Engineer: A phenylalanine in the loop at the start of the target chain sits beside a helical face bearing more aromatic rings and several positive charges. The target is an Hpt domain-containing protein from Pseudomonas, possibly just one domain of it: MVFFNRGCLEAVTKGERLAQYDLLAALLESGREDYAKLQVYLKKPDRTELREFSSKLRGVALVVGSEFLVKACVRLEKACASPDSNLEQIYRDGHFLKFNMEVFERAISAELASRN

The starting binder is a nanobody: QVQLVESGGGSVQAGGSLRLSCAASGRGFSTYYMAWFRQAPGKERENVAVISSDGGSTYYAESVKGRFTISRDNAKNTVYLQMNSLKPEDTAVYYCAAFRWDDDSDDPDDFDEYWGQGTQVTVSS

In silico complex, binder last:
Amino acid sequence: MVFFNRGCLEAVTKGERLAQYDLLAALLESGREDYAKLQVYLKKPDRTELREFSSKLRGVALVVGSEFLVKACVRLEKACASPDSNLEQIYRDGHFLKFNMEVFERAISAELASRN
Amino acid sequence: QVQLVESGGGSVQAGGSLRLSCAASGRGFSTYYMAWFRQAPGKERENVAVISSDGGSTYYAESVKGRFTISRDNAKNTVYLQMNSLKPEDTAVYYCAAFRWDDDSDDPDDFDEYWGQGTQVTVSS
């Protein structure tokens, strides 16, 4: 199990190198923006904001085959949607998502660097 | 169930080196991705390095990139952190962590997460 799936990148872009580069650059930029948003959200967690944030990010993670990021998003979505989850659970799941986003960004950065 | 035990911590002068080890007990070590975190006094715990389950991918925090190397030996169920060119700001408790999804469960909350007790690293000027 890996943090970034080159096979999924190949499939989505149909093997075209320029399309792969453009997708990676877009993922890096949007990933950094989303990471900054998550940090703000975790200072004062709101279930609706976090659920919407994680749902959107899960869609991106599915497309590029980041299994750990998908699971981290689903975990936070379920916690935010469940009336039985307390704020501590949401906080823990949010910080776990933050960690997985850090690793994803590092993986994307490394992949971009290797393409020069 | 997995237990993680860190070793190799201690005191060293700035510019020195240390090698941390994290021995894992339990089954399926090769299915876990492993990470090192650290927590300095008065700071939040931060990820230092991570290695994929097969060892094929490694990623580092910017503050340690080029100085620290994470590696794993799946035959010995052990993950390592080689720390070179140590600085006083590297002083922290270092924690080993293991993460895995349970492949036999459709429940996304069935996620394995284990932490070691931590080992102290102190770097003197």

Analyst: All structures and outcomes here are computer predictions, not measurements. Numbering runs sequentially along each chain, with no antibody scheme. That phenylalanine is target F3. Each candidate is compared with the incumbent, the best design so far.

Engineer: What do Y33D in CDR1 and S53A in CDR2 do?

Analyst: They bring a large predicted loss. Binder Y33 lay against target F3, F68 and F99, while S53 had no stable contact. The candidate cannot be placed reliably, plausibly because a charge suits those rings poorly.

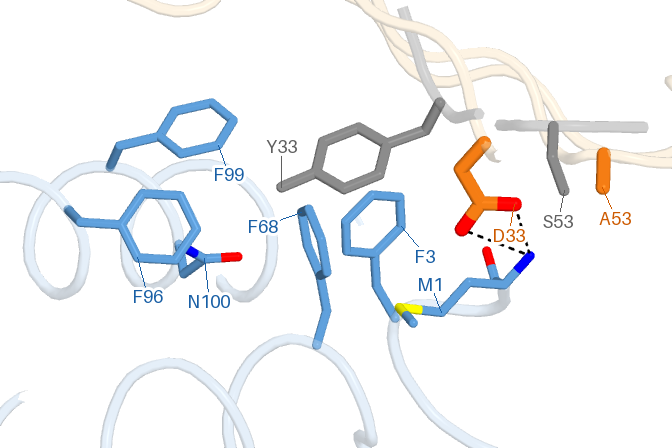
Y33D and S53A near target F3, F68 and F99, with old side chains gray, new ones orange and target residues blue. Only one of the repeated predictions is pictured each time, with dashes for its possible hydrogen bonds; only those that persist from model to model count as bonds in the text.

Engineer: And Y33L, with I51S and S57D in CDR2?

Analyst: The modelled interface improves, making this the incumbent. Leucine keeps nonpolar contact with target F3 and F68 but gives up F99. Binder D57 newly reaches F3, and position 51 stays off the target. No mutation can be credited alone.

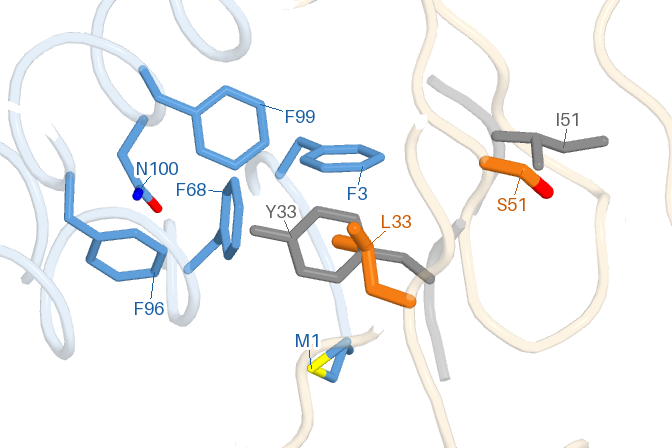
Y33L and I51S near target F3, F68 and F99.

Engineer: What about L33M, D57T and, in CDR3, F111R?

Analyst: The predicted loss is large. Methionine and threonine preserve their predecessors' contacts, but arginine loses the hold binder F111 had on target R75 and F96. Repulsion from R75 may contribute.

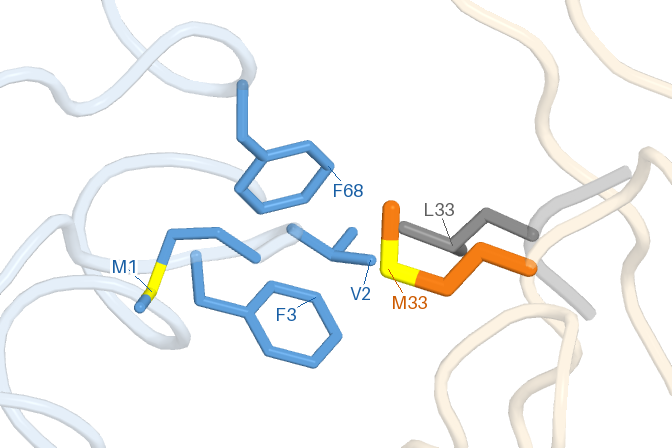
L33M beside target F3 and F68.

Engineer: How does L33W fare with S52N in CDR2?

Analyst: The modelled interface deteriorates. Tryptophan meets target M1, V2 and F3 and hydrogen-bonds to the M1 backbone, but leaves F68, perhaps for lack of room. Binder position 52 loses its faint touch on M1 and F3, and D57 leaves F3.

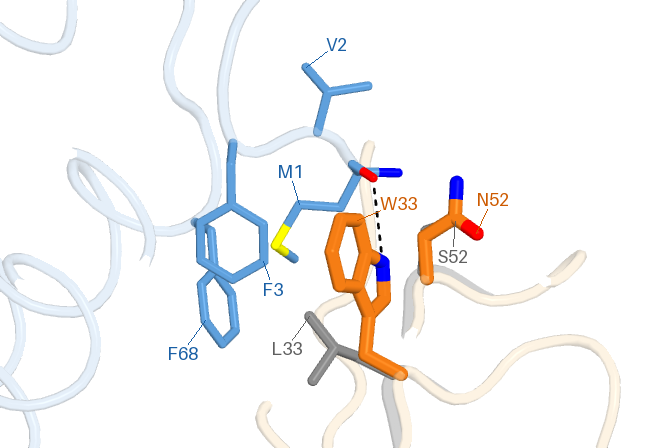
L33W and S52N near target M1, V2, F3 and F68.

Engineer: Suppose we take D57G with W101L in CDR3?

Analyst: That gives a large predicted loss. Glycine drops the contact with target F3. Leucine still meets target E67, F68 and K71 but misses M1, suggesting that tryptophan's broad ring spans this surface better.

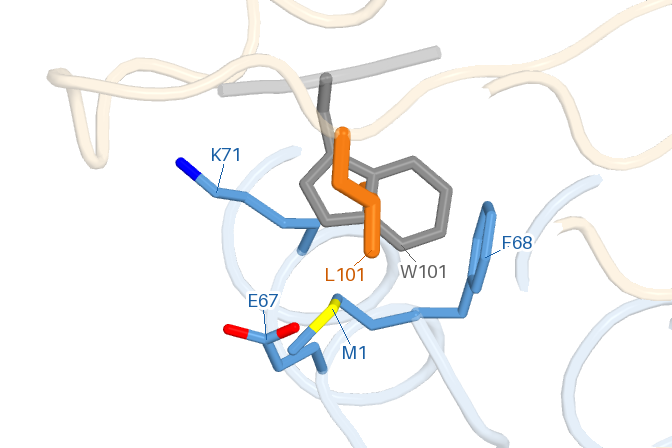
W101L with target M1, E67, F68 and K71.

Engineer: What comes of V50F in CDR2, plus D102A and E113S in CDR3?

Analyst: The modelled interface deteriorates sharply, leaving no trustworthy placement. Binder V50 sat against target F3 and V103, D102 had a backbone hydrogen bond with K71, and E113 paired with R75. Crowding by the new ring and the removal of acids are both possible causes.

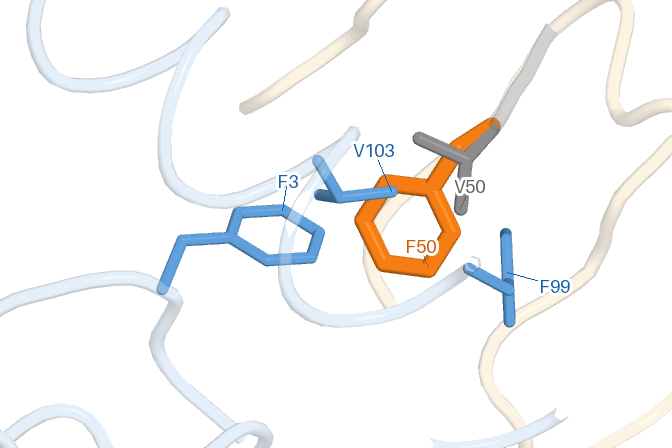
V50F laid onto the earlier design's pose, with target F3, F99 and V103.

Engineer: And D102S with D107Q, both in CDR3?

Analyst: A predicted loss follows. Neutral glutamine cannot keep the salt bridge to target K78, and serine loses the backbone hydrogen bond with K71. Neighboring loop contacts shift too.

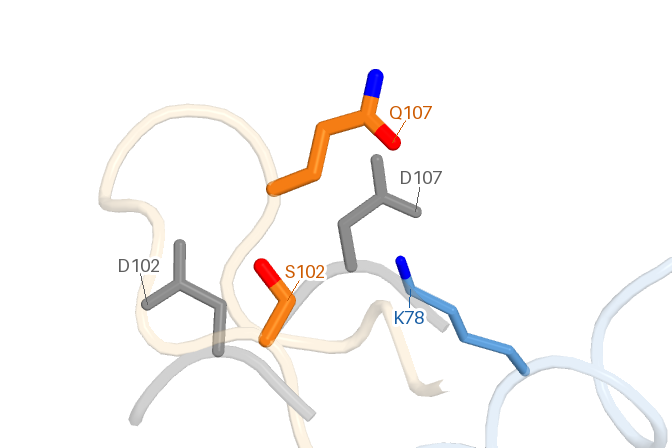
D107Q and D102S, shown with target K78.

Engineer: What happens with S52V and, in CDR3, F99Y?

Analyst: There is a predicted gain, and both are carried forward. Valine rests against target F3 and F68, where serine only brushed M1 and F3, so added nonpolar contact is a likely reason. Tyrosine keeps the contacts with target F96 and F99. Binder V50 shifts to target F99, and D57 leaves F3.

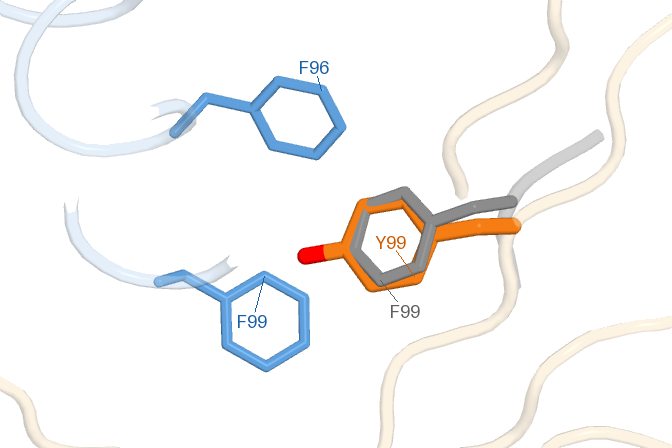
Binder F99Y beside target F96 and F99.

Engineer: What if Y99F reverses that mutation, alongside D103E in CDR3?

Analyst: The modelled interface improves, giving a new incumbent. Either ring meets target F96 and F99. Aspartate only grazed target M1, whereas the longer glutamate lies against it and hydrogen-bonds to its backbone, despite the like charge of target E67 nearby. Binder D107 also regains its salt bridge to K78.

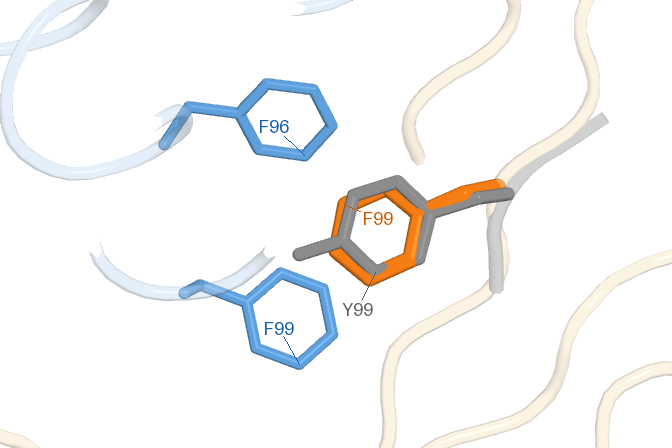
Binder Y99F beside target F96 and F99.

Engineer: How about A35S in CDR1, with F99Y and S105R in CDR3?

Analyst: Together they produce a predicted loss. Contacts at binder positions 35 and 99 hardly change. Arginine loses serine's backbone hydrogen bond with target K71, and binder P108 leaves R75 and K78. An added positive charge may unsettle the loop near this basic patch.

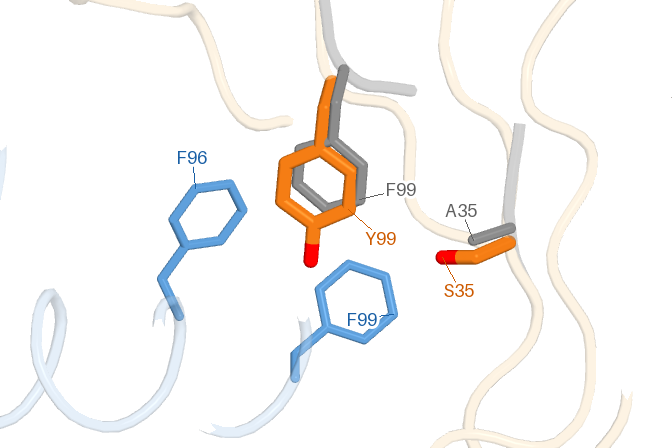
Binder F99Y and A35S near target F96 and F99.

Engineer: And D106N with F111T, within CDR3?

Analyst: The modelled interface deteriorates. The small threonine only skims target R75 and F96, probably covering less than the ring did. Asparagine loses aspartate's marginal contact with target K71 and V74.

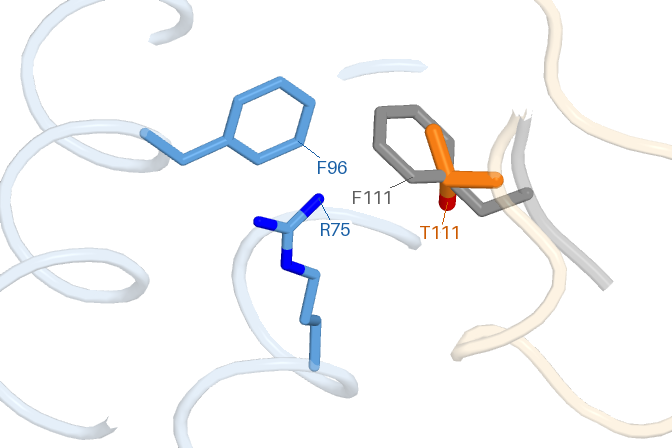
F111T beside target R75 and F96.

Engineer: What does L33D do with V52G?

Analyst: The predicted loss is large, and the binding position becomes uncertain. Both original side chains touched target F3 and F68. A charge and a glycine presumably leave those rings without nonpolar partners.

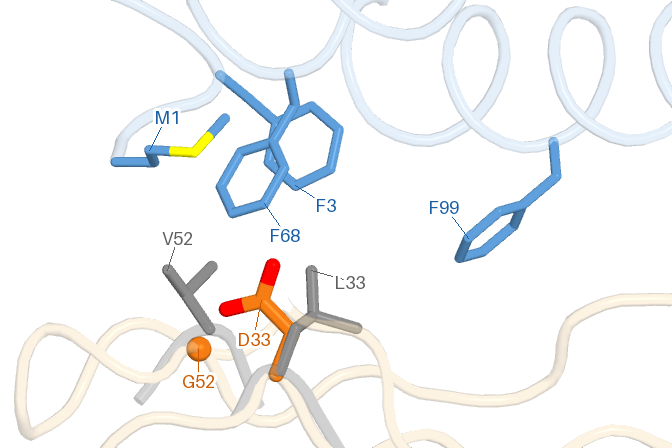
L33D and V52G laid onto the earlier design's pose, near target F3 and F68.

Engineer: What about L33P, with D106Y and P108A in CDR3?

Analyst: The modelled interface deteriorates badly. Proline touches target V2 and F3 but not F68, which binder V52 also leaves. Alanine trades target R75 and K78 for V74, and tyrosine finds no lasting partner. Moving prolines may reshape both loops.

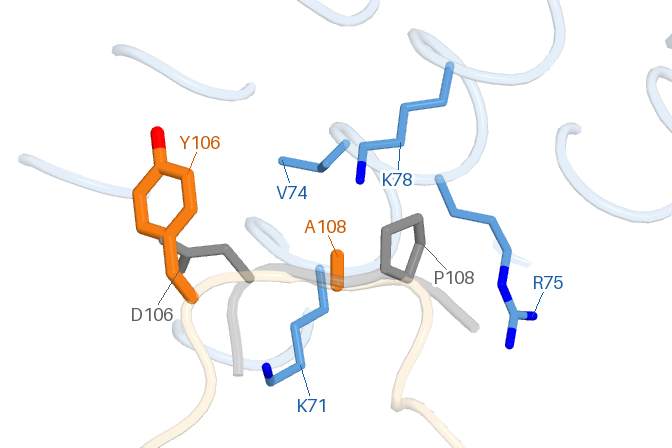
P108A and D106Y near target K71, V74, R75 and K78.

Engineer: How do F111G and E113D fare?

Analyst: They yield a predicted loss. Aspartate forms a salt bridge with target R75, which glutamate now only grazed. That apparently cannot offset glycine's loss of contact with R75 and F96.

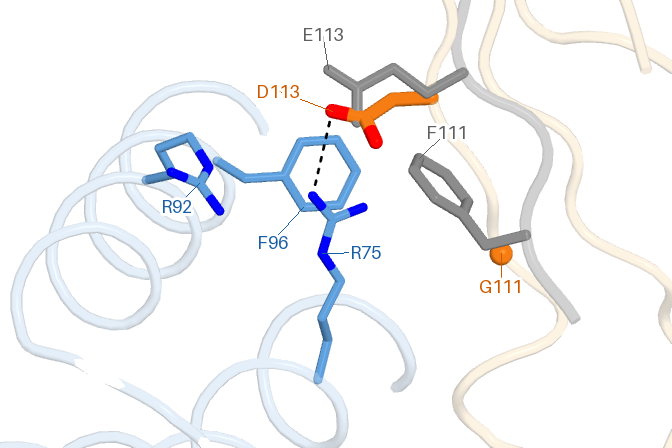
F111G and E113D near target R75, R92 and F96.

Engineer: And E103D with F111H?

Analyst: The modelled interface deteriorates. Aspartate gives up target M1 for a salt bridge with K71. Histidine, though a ring, is more polar and keeps no consistent contact. Binder W101 also loses target K71 and F96.

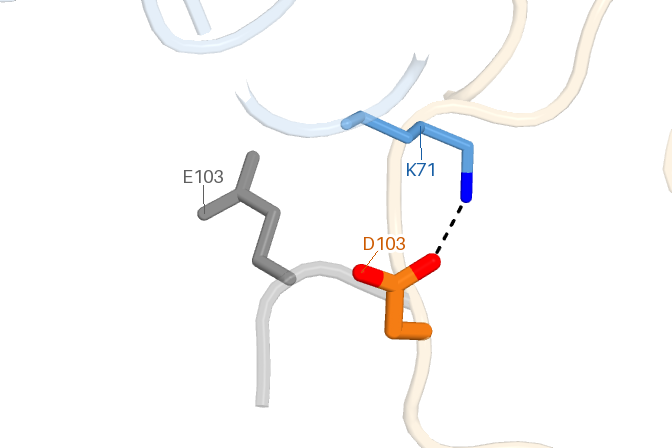
E103D with target K71, the old binder laid onto the new pose.

Engineer: What follows from L33G and S105D?

Analyst: The result is a predicted loss. Glycine loses target F3 and F68, and aspartate loses the backbone hydrogen bond with K71. Binder D107 and P108 part from target K78, and new contacts with N100 and R75 seemingly fail to compensate.

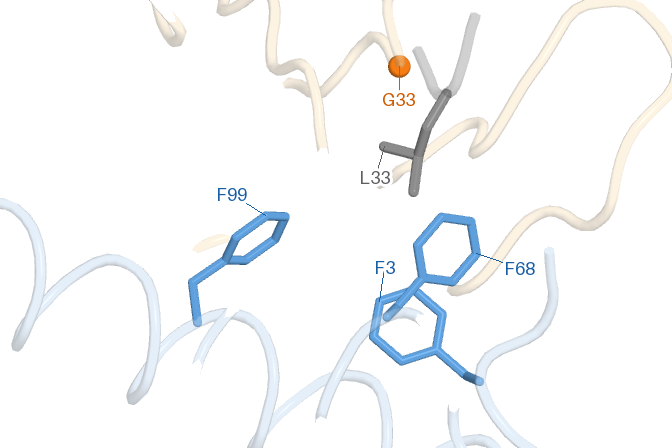
L33G beside target F3, F68 and F99.

Engineer: Which design comes out best?

Analyst: The one carrying Y33L, I51S, S52V, S57D and D103E, a large predicted gain over the start, with a confidently modelled interface: QVQLVESGGGSVQAGGSLRLSCAASGRGFSTYLMAWFRQAPGKERENVAVSVSDGGDTYYAESVKGRFTISRDNAKNTVYLQMNSLKPEDTAVYYCAAFRWDEDSDDPDDFDEYWGQGTQVTVSS

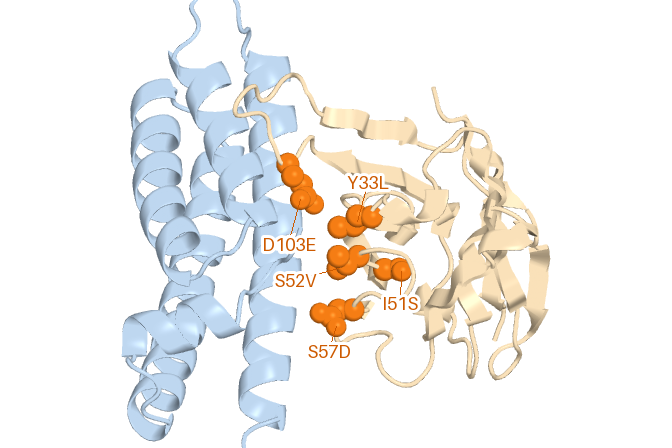
The final complex, target pale blue and binder pale orange, with side chains that differ from the start as orange spheres.

Engineer: So what does this target want from a binder?

Analyst: The predictions favor nonpolar cover for its rings: binder L33 and V52 against target F3 and F68, and binder F37, V50 and F99 around target F99. They favor large aromatics, with binder W101 spanning target M1, F68, K71, R75 and F96, F111 on R75 and F96, and Y59 on V103, R106 and A107.

Around that core, binder E103 reaches target M1, D102 and S105 form backbone hydrogen bonds with K71, and acidic D107 and D109 pair with K78, flanking P108.

They disfavor aspartate at binder position 33, a smaller side chain at 101, small or polar ones at 111, and added arginines facing the basic patch. Because mutations always came in groups, each preference remains an inference.